Q: The target is nitrogen regulatory protein P-II: MPTSLIVSIVRKGWGDTVLTASKKAGAHGGTVMLGRGVGIHENQSILGIAIEPEKEIVLTLVYTDAADAILDAIVTAAKLDEPGNGLAFVVPVSRLEGVPHVLGHGGDKSA

The starting minibinder is: MDLEYLLDLLASQNEEEGEVKVKGLEEDKKYIYDLPNPKDGTVIRLTIVKKDGKSTVKIKKFKQ

This is the structural model for those sequences.
Amino acid sequence: MPTSLIVSIVRKGWGDTVLTASKKAGAHGGTVMLGRGVGIHENQSILGIAIEPEKEIVLTLVYTDAADAILDAIVTAAKLDEPGNGLAFVVPVSRLEGVPHVLGHGGDKSA
Amino acid sequence: MDLEYLLDLLASQNEEEGEVKVKGLEEDKKYIYDLPNPKDGTVIRLTIVKKDGKSTVKIKKFKQ
Repeated sequence: MPTSLIVSIVRKGWGDTVLTASKKAGAHGGTVMLGRGVGIHENQSILGIAIEPEKEIVLTLVYTDAADAILDAIVTAAKLDEPGNGLAFVVPVSRLEGVPHVLGHGGDKSA
Repeated sequence: MDLEYLLDLLASQNEEEGEVKVKGLEEDKKYIYDLPNPKDGTVIRLTIVKKDGKSTVKIKKFKQ
């Protein structure tokens, strides 16, 4: 059964909410980590100080055919439909049973 | 679930790019996030771009 990884990038304090919602929706498991935004704040220097906004990042392992439903649960729980609350997306994680055909544009495999 | 395991799964997509379902993105904007791996000092950089109504993610692992 193919698996995917859901990556959710949310504001500080929202990681556990996302993780809980994903598990209730059927995720195998996951964890919360700290991460940083880079390069999306070109002119966000205030008083000459560079800003590195901290984010909470939730990594959730799911079956690929359940990924959309679990993603929707995460979107609802973290209110990702509202701008500025964060984002979430699904990354297929390949198994030896198949090739990573969707993400195979890495260069040397397309020749 | 172990953070290292999940980071290794994500890193297996190094240099890959794919279309994703994303909410909260603005058209023609680039979003970059760094996910540091405390065990080996590597960083996974996620670059997310919305273009022509489609969102794509590029995943790159580097040492920093």

A: Every structure here, and every gain, loss or lack of change in affinity, is computed rather than measured.

Q: What does Lys21Trp/Gly24His/Pro36Leu do to the binder?

A: It is expected to reduce affinity greatly. Lys21 originally touches target Leu71 and forms a salt bridge with Asp72, while Gly24 and Pro36 only graze the target. The mutant cannot be placed reliably, so contacts offer no explanation. The start remains the working design.

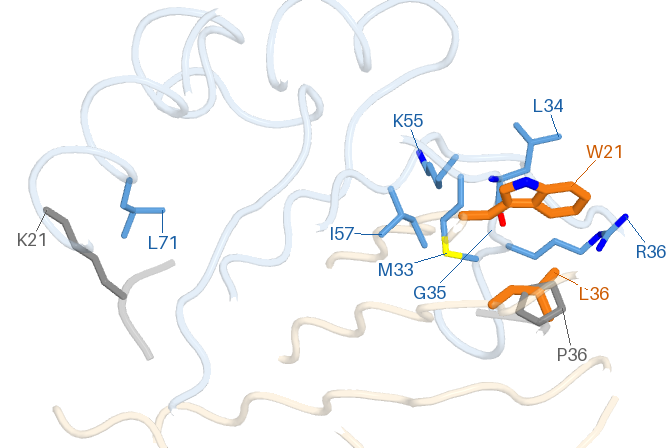
Lys21Trp and Pro36Leu, overlaid on the earlier pose near target Met33, Leu34 and Leu71, with old side chains gray, new ones orange and target residues blue. Throughout, dashed lines are the polar contacts of just the one model drawn; the text goes by what most predictions agree on, which may be fewer bonds.

Q: And Leu3Lys/Leu6His/Leu7Tyr, in the helix?

A: Predicted affinity falls sharply. These leucines cover target Gly30, Thr31, Met33 and Leu59. More polar side chains may suit that largely nonpolar patch poorly, though the mutant's placement is too uncertain to tell.

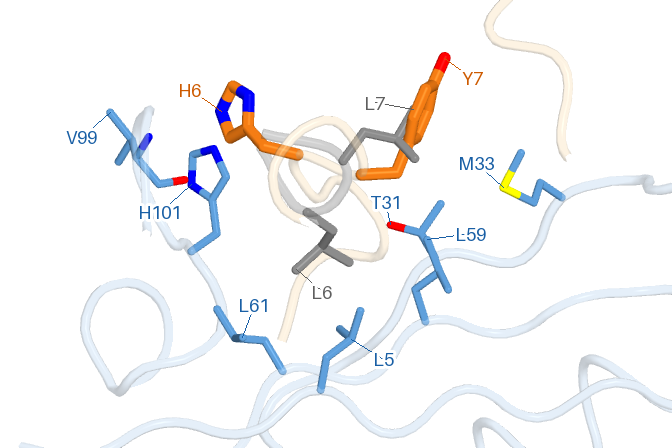
Leu6His and Leu7Tyr near target Thr31, Met33 and Leu59.

Q: What about Asp2Glu/Gln13Lys/Leu25Val?

A: This is expected to enhance affinity greatly, and becomes the working design. In a loop, Val25 rests against target Leu87, which leucine only brushed. Lys13 keeps the hydrogen bond to target Pro92's backbone but loses Val93, and position 2 makes no lasting contact. Closer nonpolar packing may help, but no substitution is isolated.

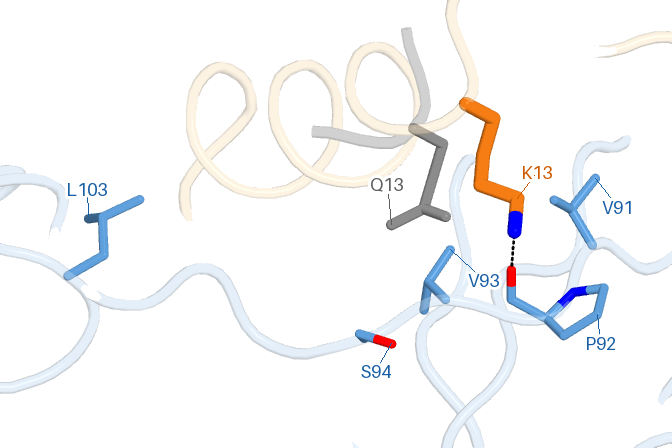
Gln13Lys beside target Val91, Pro92 and Val93.

Q: How does Asp28Ser/Lys29Tyr/Asp34Gln fare, in the second strand?

A: Expected affinity drops, so it is set aside. Tyr29 trades target His41 for Leu87, Gln34 keeps its backbone bond to target Arg36, and Ser28 stays unengaged. Elsewhere, binder Lys21 loses its backbone bond to target Val90, which might contribute.

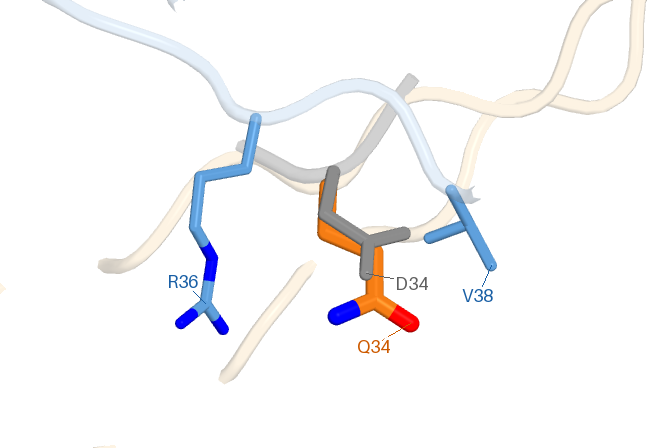
Asp34Gln beside target Arg36 and Val38.

Q: And Leu9His/Lys39Arg/Leu46Tyr?

A: A large loss of affinity is predicted. Helix residue Leu9 meets target Leu61, Val93 and Leu96, whereas histidine retains only Leu96, perhaps being too polar. Tyr46 adds target Val7, and Arg39 has no stable partner.

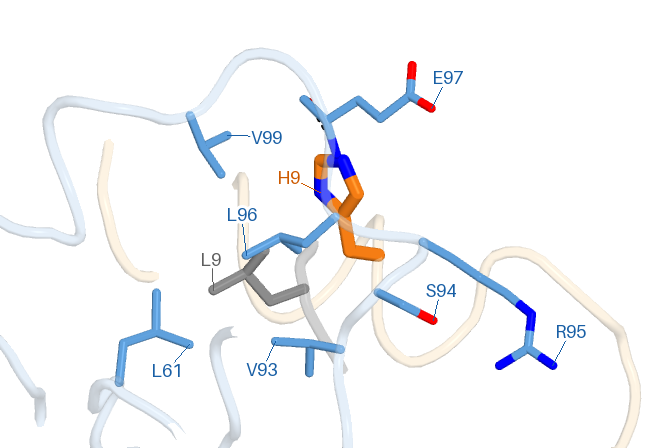
Leu9His among target Leu61, Val93 and Leu96.

Q: What follows from Leu10Ile/Lys21His/Lys29Tyr?

A: It is expected to reduce affinity markedly. Ile10 exchanges target Val7 for Leu59, so side-chain branching may matter. His21 gives up a salt bridge with target Asp68 and the backbone bond to Val90, while Tyr29 leaves target His41.

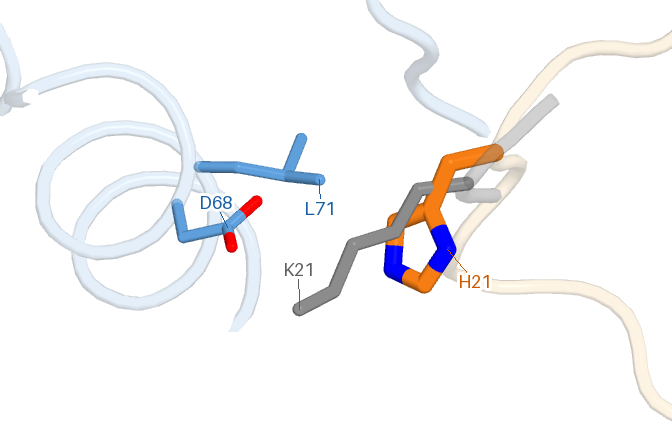
Lys21His near target Asp68 and Leu71.

Q: And Leu3Ile/Val22Leu/Leu35Ala?

A: Modelled affinity is much lower. In the second strand, Ala35 no longer reaches target Ile57, and in the helix Ile3 loses target Met33. Leu22 still meets target Phe89. Thinner hydrophobic coverage is a plausible cause.

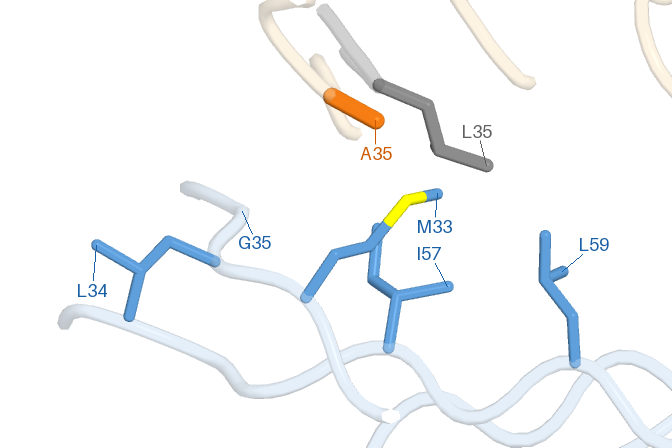
Leu35Ala near target Met33 and Ile57.

Q: What about Leu9Trp/Tyr31Gln/Asp34Gln?

A: Affinity is expected to fall steeply. Trp9 swaps target Leu61 and Leu96 for Leu5, and the binder shifts, possibly to accommodate the ring. Gln31 largely loses tyrosine's contact with target Leu87, while Gln34 preserves its backbone bond.

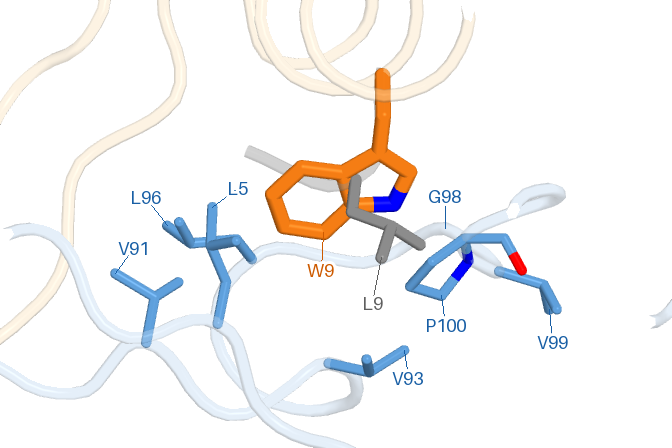
Leu9Trp among target Leu5, Val93 and Leu96.

Q: How about Tyr5Ala/Lys13Asn/Tyr33Phe?

A: That is expected to reduce affinity. Phe33 keeps tyrosine's contacts with target Ile9, Gly37, Lys55 and Leu87. The cost may lie in the helix, where the shorter Asn13 loses target Val91 and Ala5 no longer skims target Leu61 and Arg95.

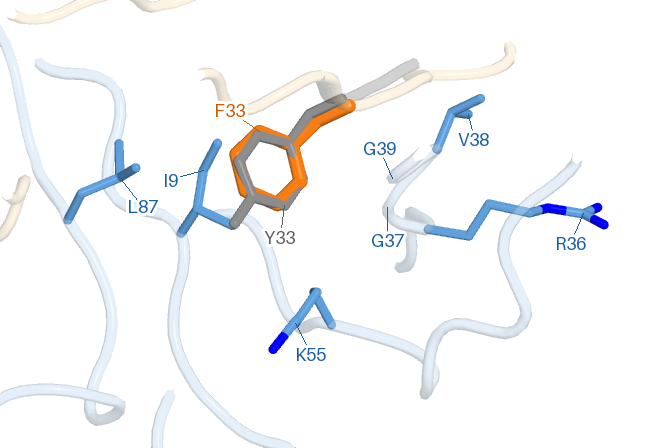
Tyr33Phe among target Ile9, Gly37, Lys55 and Leu87.

Q: And Gly24Ser/Lys29Tyr/Ile32Val?

A: Lower affinity is predicted. Ser24 and Tyr29 settle against target Leu87, while binder Val25 moves off it toward target Asp81, Glu82 and Pro83, perhaps a poorer setting for valine. Val32 adds packing against target Val38.

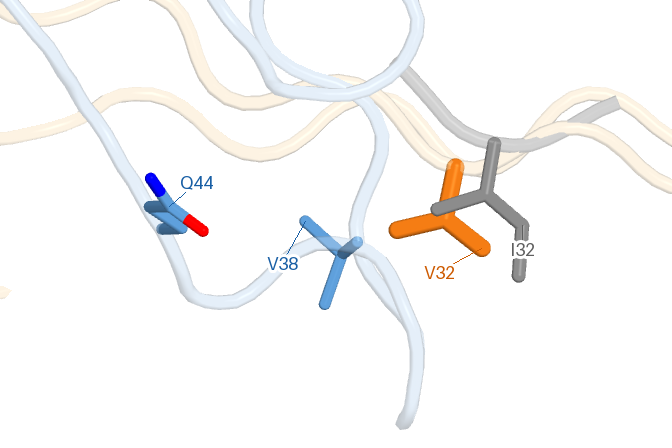
Ile32Val near target Val38 and Gln44.

Q: What does Glu2Gln/Lys21Gln/Lys29Arg do?

A: Expected affinity is essentially unchanged, and the working design stays. Gln2 remains unengaged and Arg29 only brushes target His41. Gln21 loses the bonds to target Asp68 and Val90, suggesting that their loss alone does not explain the earlier declines.

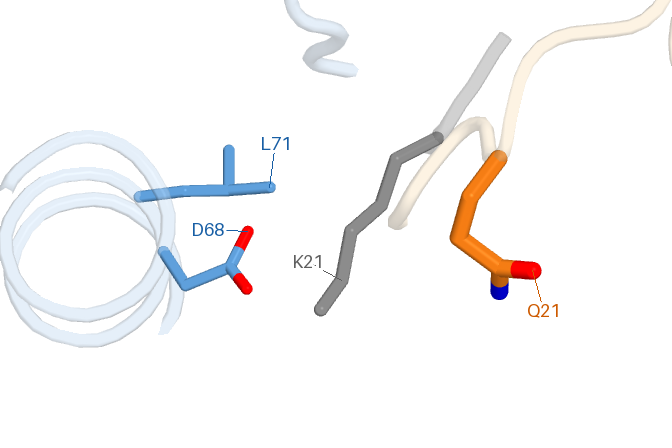
Lys21Gln near target Asp68 and Leu71.

Q: And Gly18Leu/Lys23Arg/Ile32Val?

A: This mutant is expected to enhance affinity, and becomes the working design. Leu18 gives the first strand a nonpolar contact with target Val91. Loop residue Arg23 keeps lysine's contacts with target Leu71, Val75 and the Ala88 backbone, and its broad charged tip adds salt bridges to Asp72 and Asp81. Val32 again nestles against target Val38. Any of these may contribute.

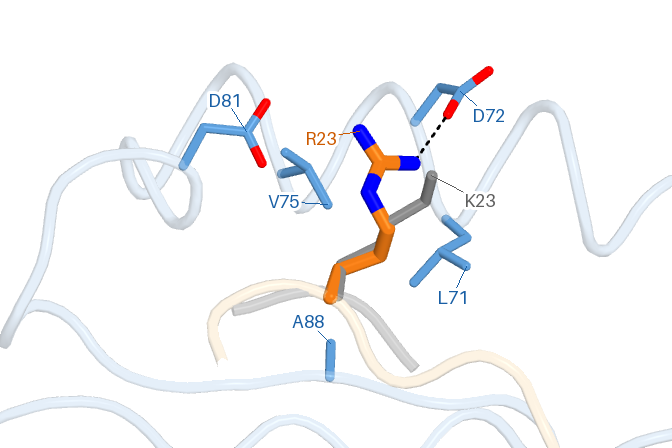
Lys23Arg among target Leu71, Asp72, Val75 and Asp81.

Q: What about Leu10Trp/Arg23Trp/Glu26Trp?

A: Predicted affinity declines. Trp23 keeps the nonpolar contacts but cannot form the salt bridges. Trp10 leaves target Leu5 and Val7 for Phe89 and Leu96, and Trp26 hardly engages. The binder repositions, perhaps because of the added bulk.

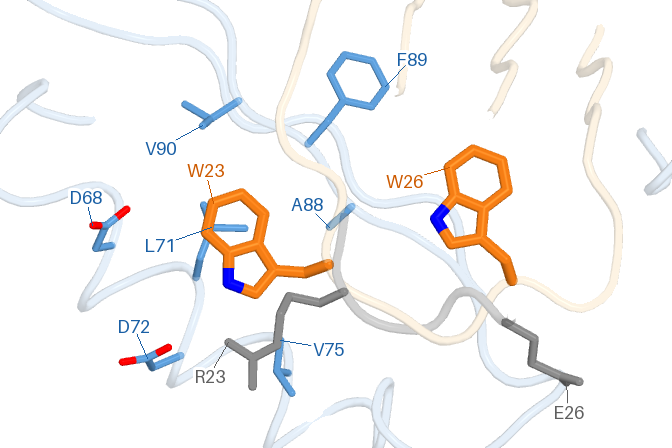
Arg23Trp and Glu26Trp, with target Leu71, Asp72 and Val75.

Q: And Leu9Trp/Val22Met/Arg23Asn?

A: It is expected to reduce affinity substantially. Short, neutral Asn23 loses the salt bridges and target Leu71, Met22 loses target Leu87, and Trp9 leaves target Leu61 while gaining Leu5 and Val91. Both charge pairing and fit probably suffer.

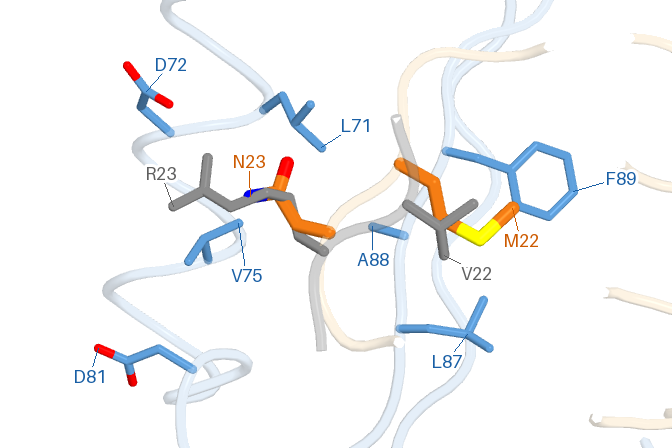
Arg23Asn and Val22Met near target Asp72, Asp81 and Phe89.

Q: How does Val22Trp/Arg23Val/Val57Gly fare?

A: Far weaker binding is predicted. Val23 retains the packing and backbone bond but lacks the salt bridges, again suggesting that charge matters. Trp22 loses target Leu87, and Gly57, in the fourth strand, has no side chain to offer target Phe89.

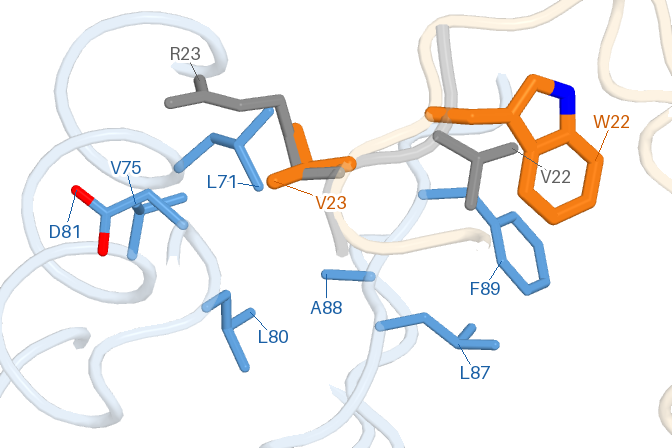
Arg23Val and Val22Trp near target Val75, Leu87 and Phe89.

Q: What about Tyr5Phe/Asp8Ser/Val25Ile?

A: Affinity is expected to hold about steady, and the working design stays. Ile25 preserves the contact with target Leu87. Phe5 loses target Leu96 and Val99, and Ser8 drops a marginal contact, so these helix interactions appear dispensable.

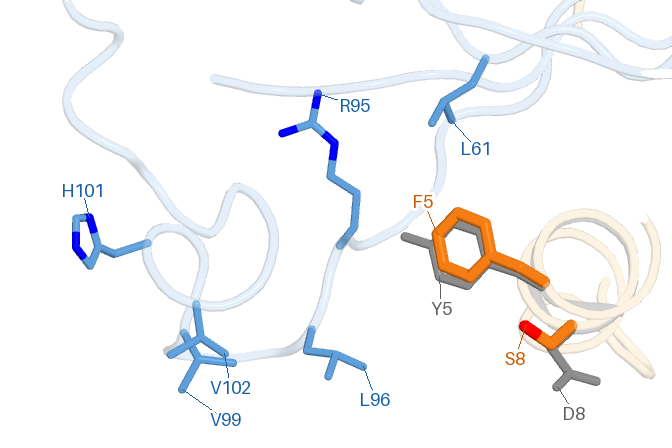
Tyr5Phe and Asp8Ser near target Leu61, Leu96 and Val99.

Q: And Met1Ser/Leu6Ala/Asp8Asn?

A: No appreciable change in affinity is predicted, and it is not carried forward. Ser1 releases target Gly29 and Leu61, and Asn8 is unengaged. Ala6 loses target Thr31 and Leu61 but keeps Leu59 and gains Leu5, so a small nonpolar residue may suffice there.

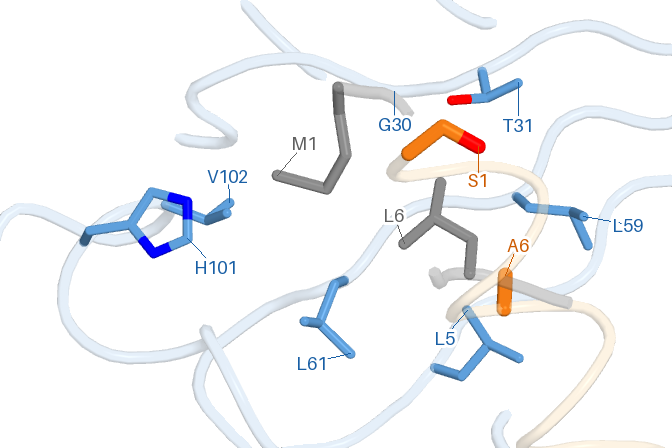
Leu6Ala and Met1Ser near target Leu5, Thr31, Leu59 and Leu61.

Q: Which design is best overall?

A: The one carrying Asp2Glu/Gln13Lys/Gly18Leu/Lys23Arg/Leu25Val/Ile32Val, which together are expected to enhance affinity greatly over the start: MELEYLLDLLASKNEEELEVKVRGVEEDKKYVYDLPNPKDGTVIRLTIVKKDGKSTVKIKKFKQ

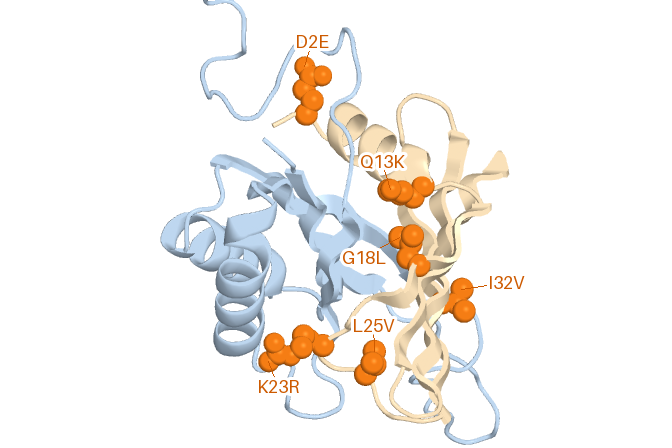
The final complex, with the target pale blue, the binder pale orange and the substituted side chains as orange spheres.

Q: What does this target want from a binder?

A: The predictions favor an aliphatic helix face, with binder Leu3, Leu7, Leu9 and Leu10 covering target Leu5, Val7, Met33, Leu59 and Leu61. Moderately sized nonpolar residues at binder positions 18, 20, 22, 25, 48 and 57 cover target Leu87, Phe89 and Val91. Binder residues 32 and 34 pair with the backbone of target Val38 and Arg36, flanked by aromatics at binder positions 31 and 33 and leucine at 35. Arginine is favored at binder position 23, bridging target Asp72 and Asp81.

Mutants fare worse when they put histidine or tryptophan on that helix face, enlarge Val22, shorten Leu35 or Val57, or remove the charge at 23, while binder positions 1, 2, 5 and 8 look more tolerant. Since the substitutions come in groups, each preference remains an inference.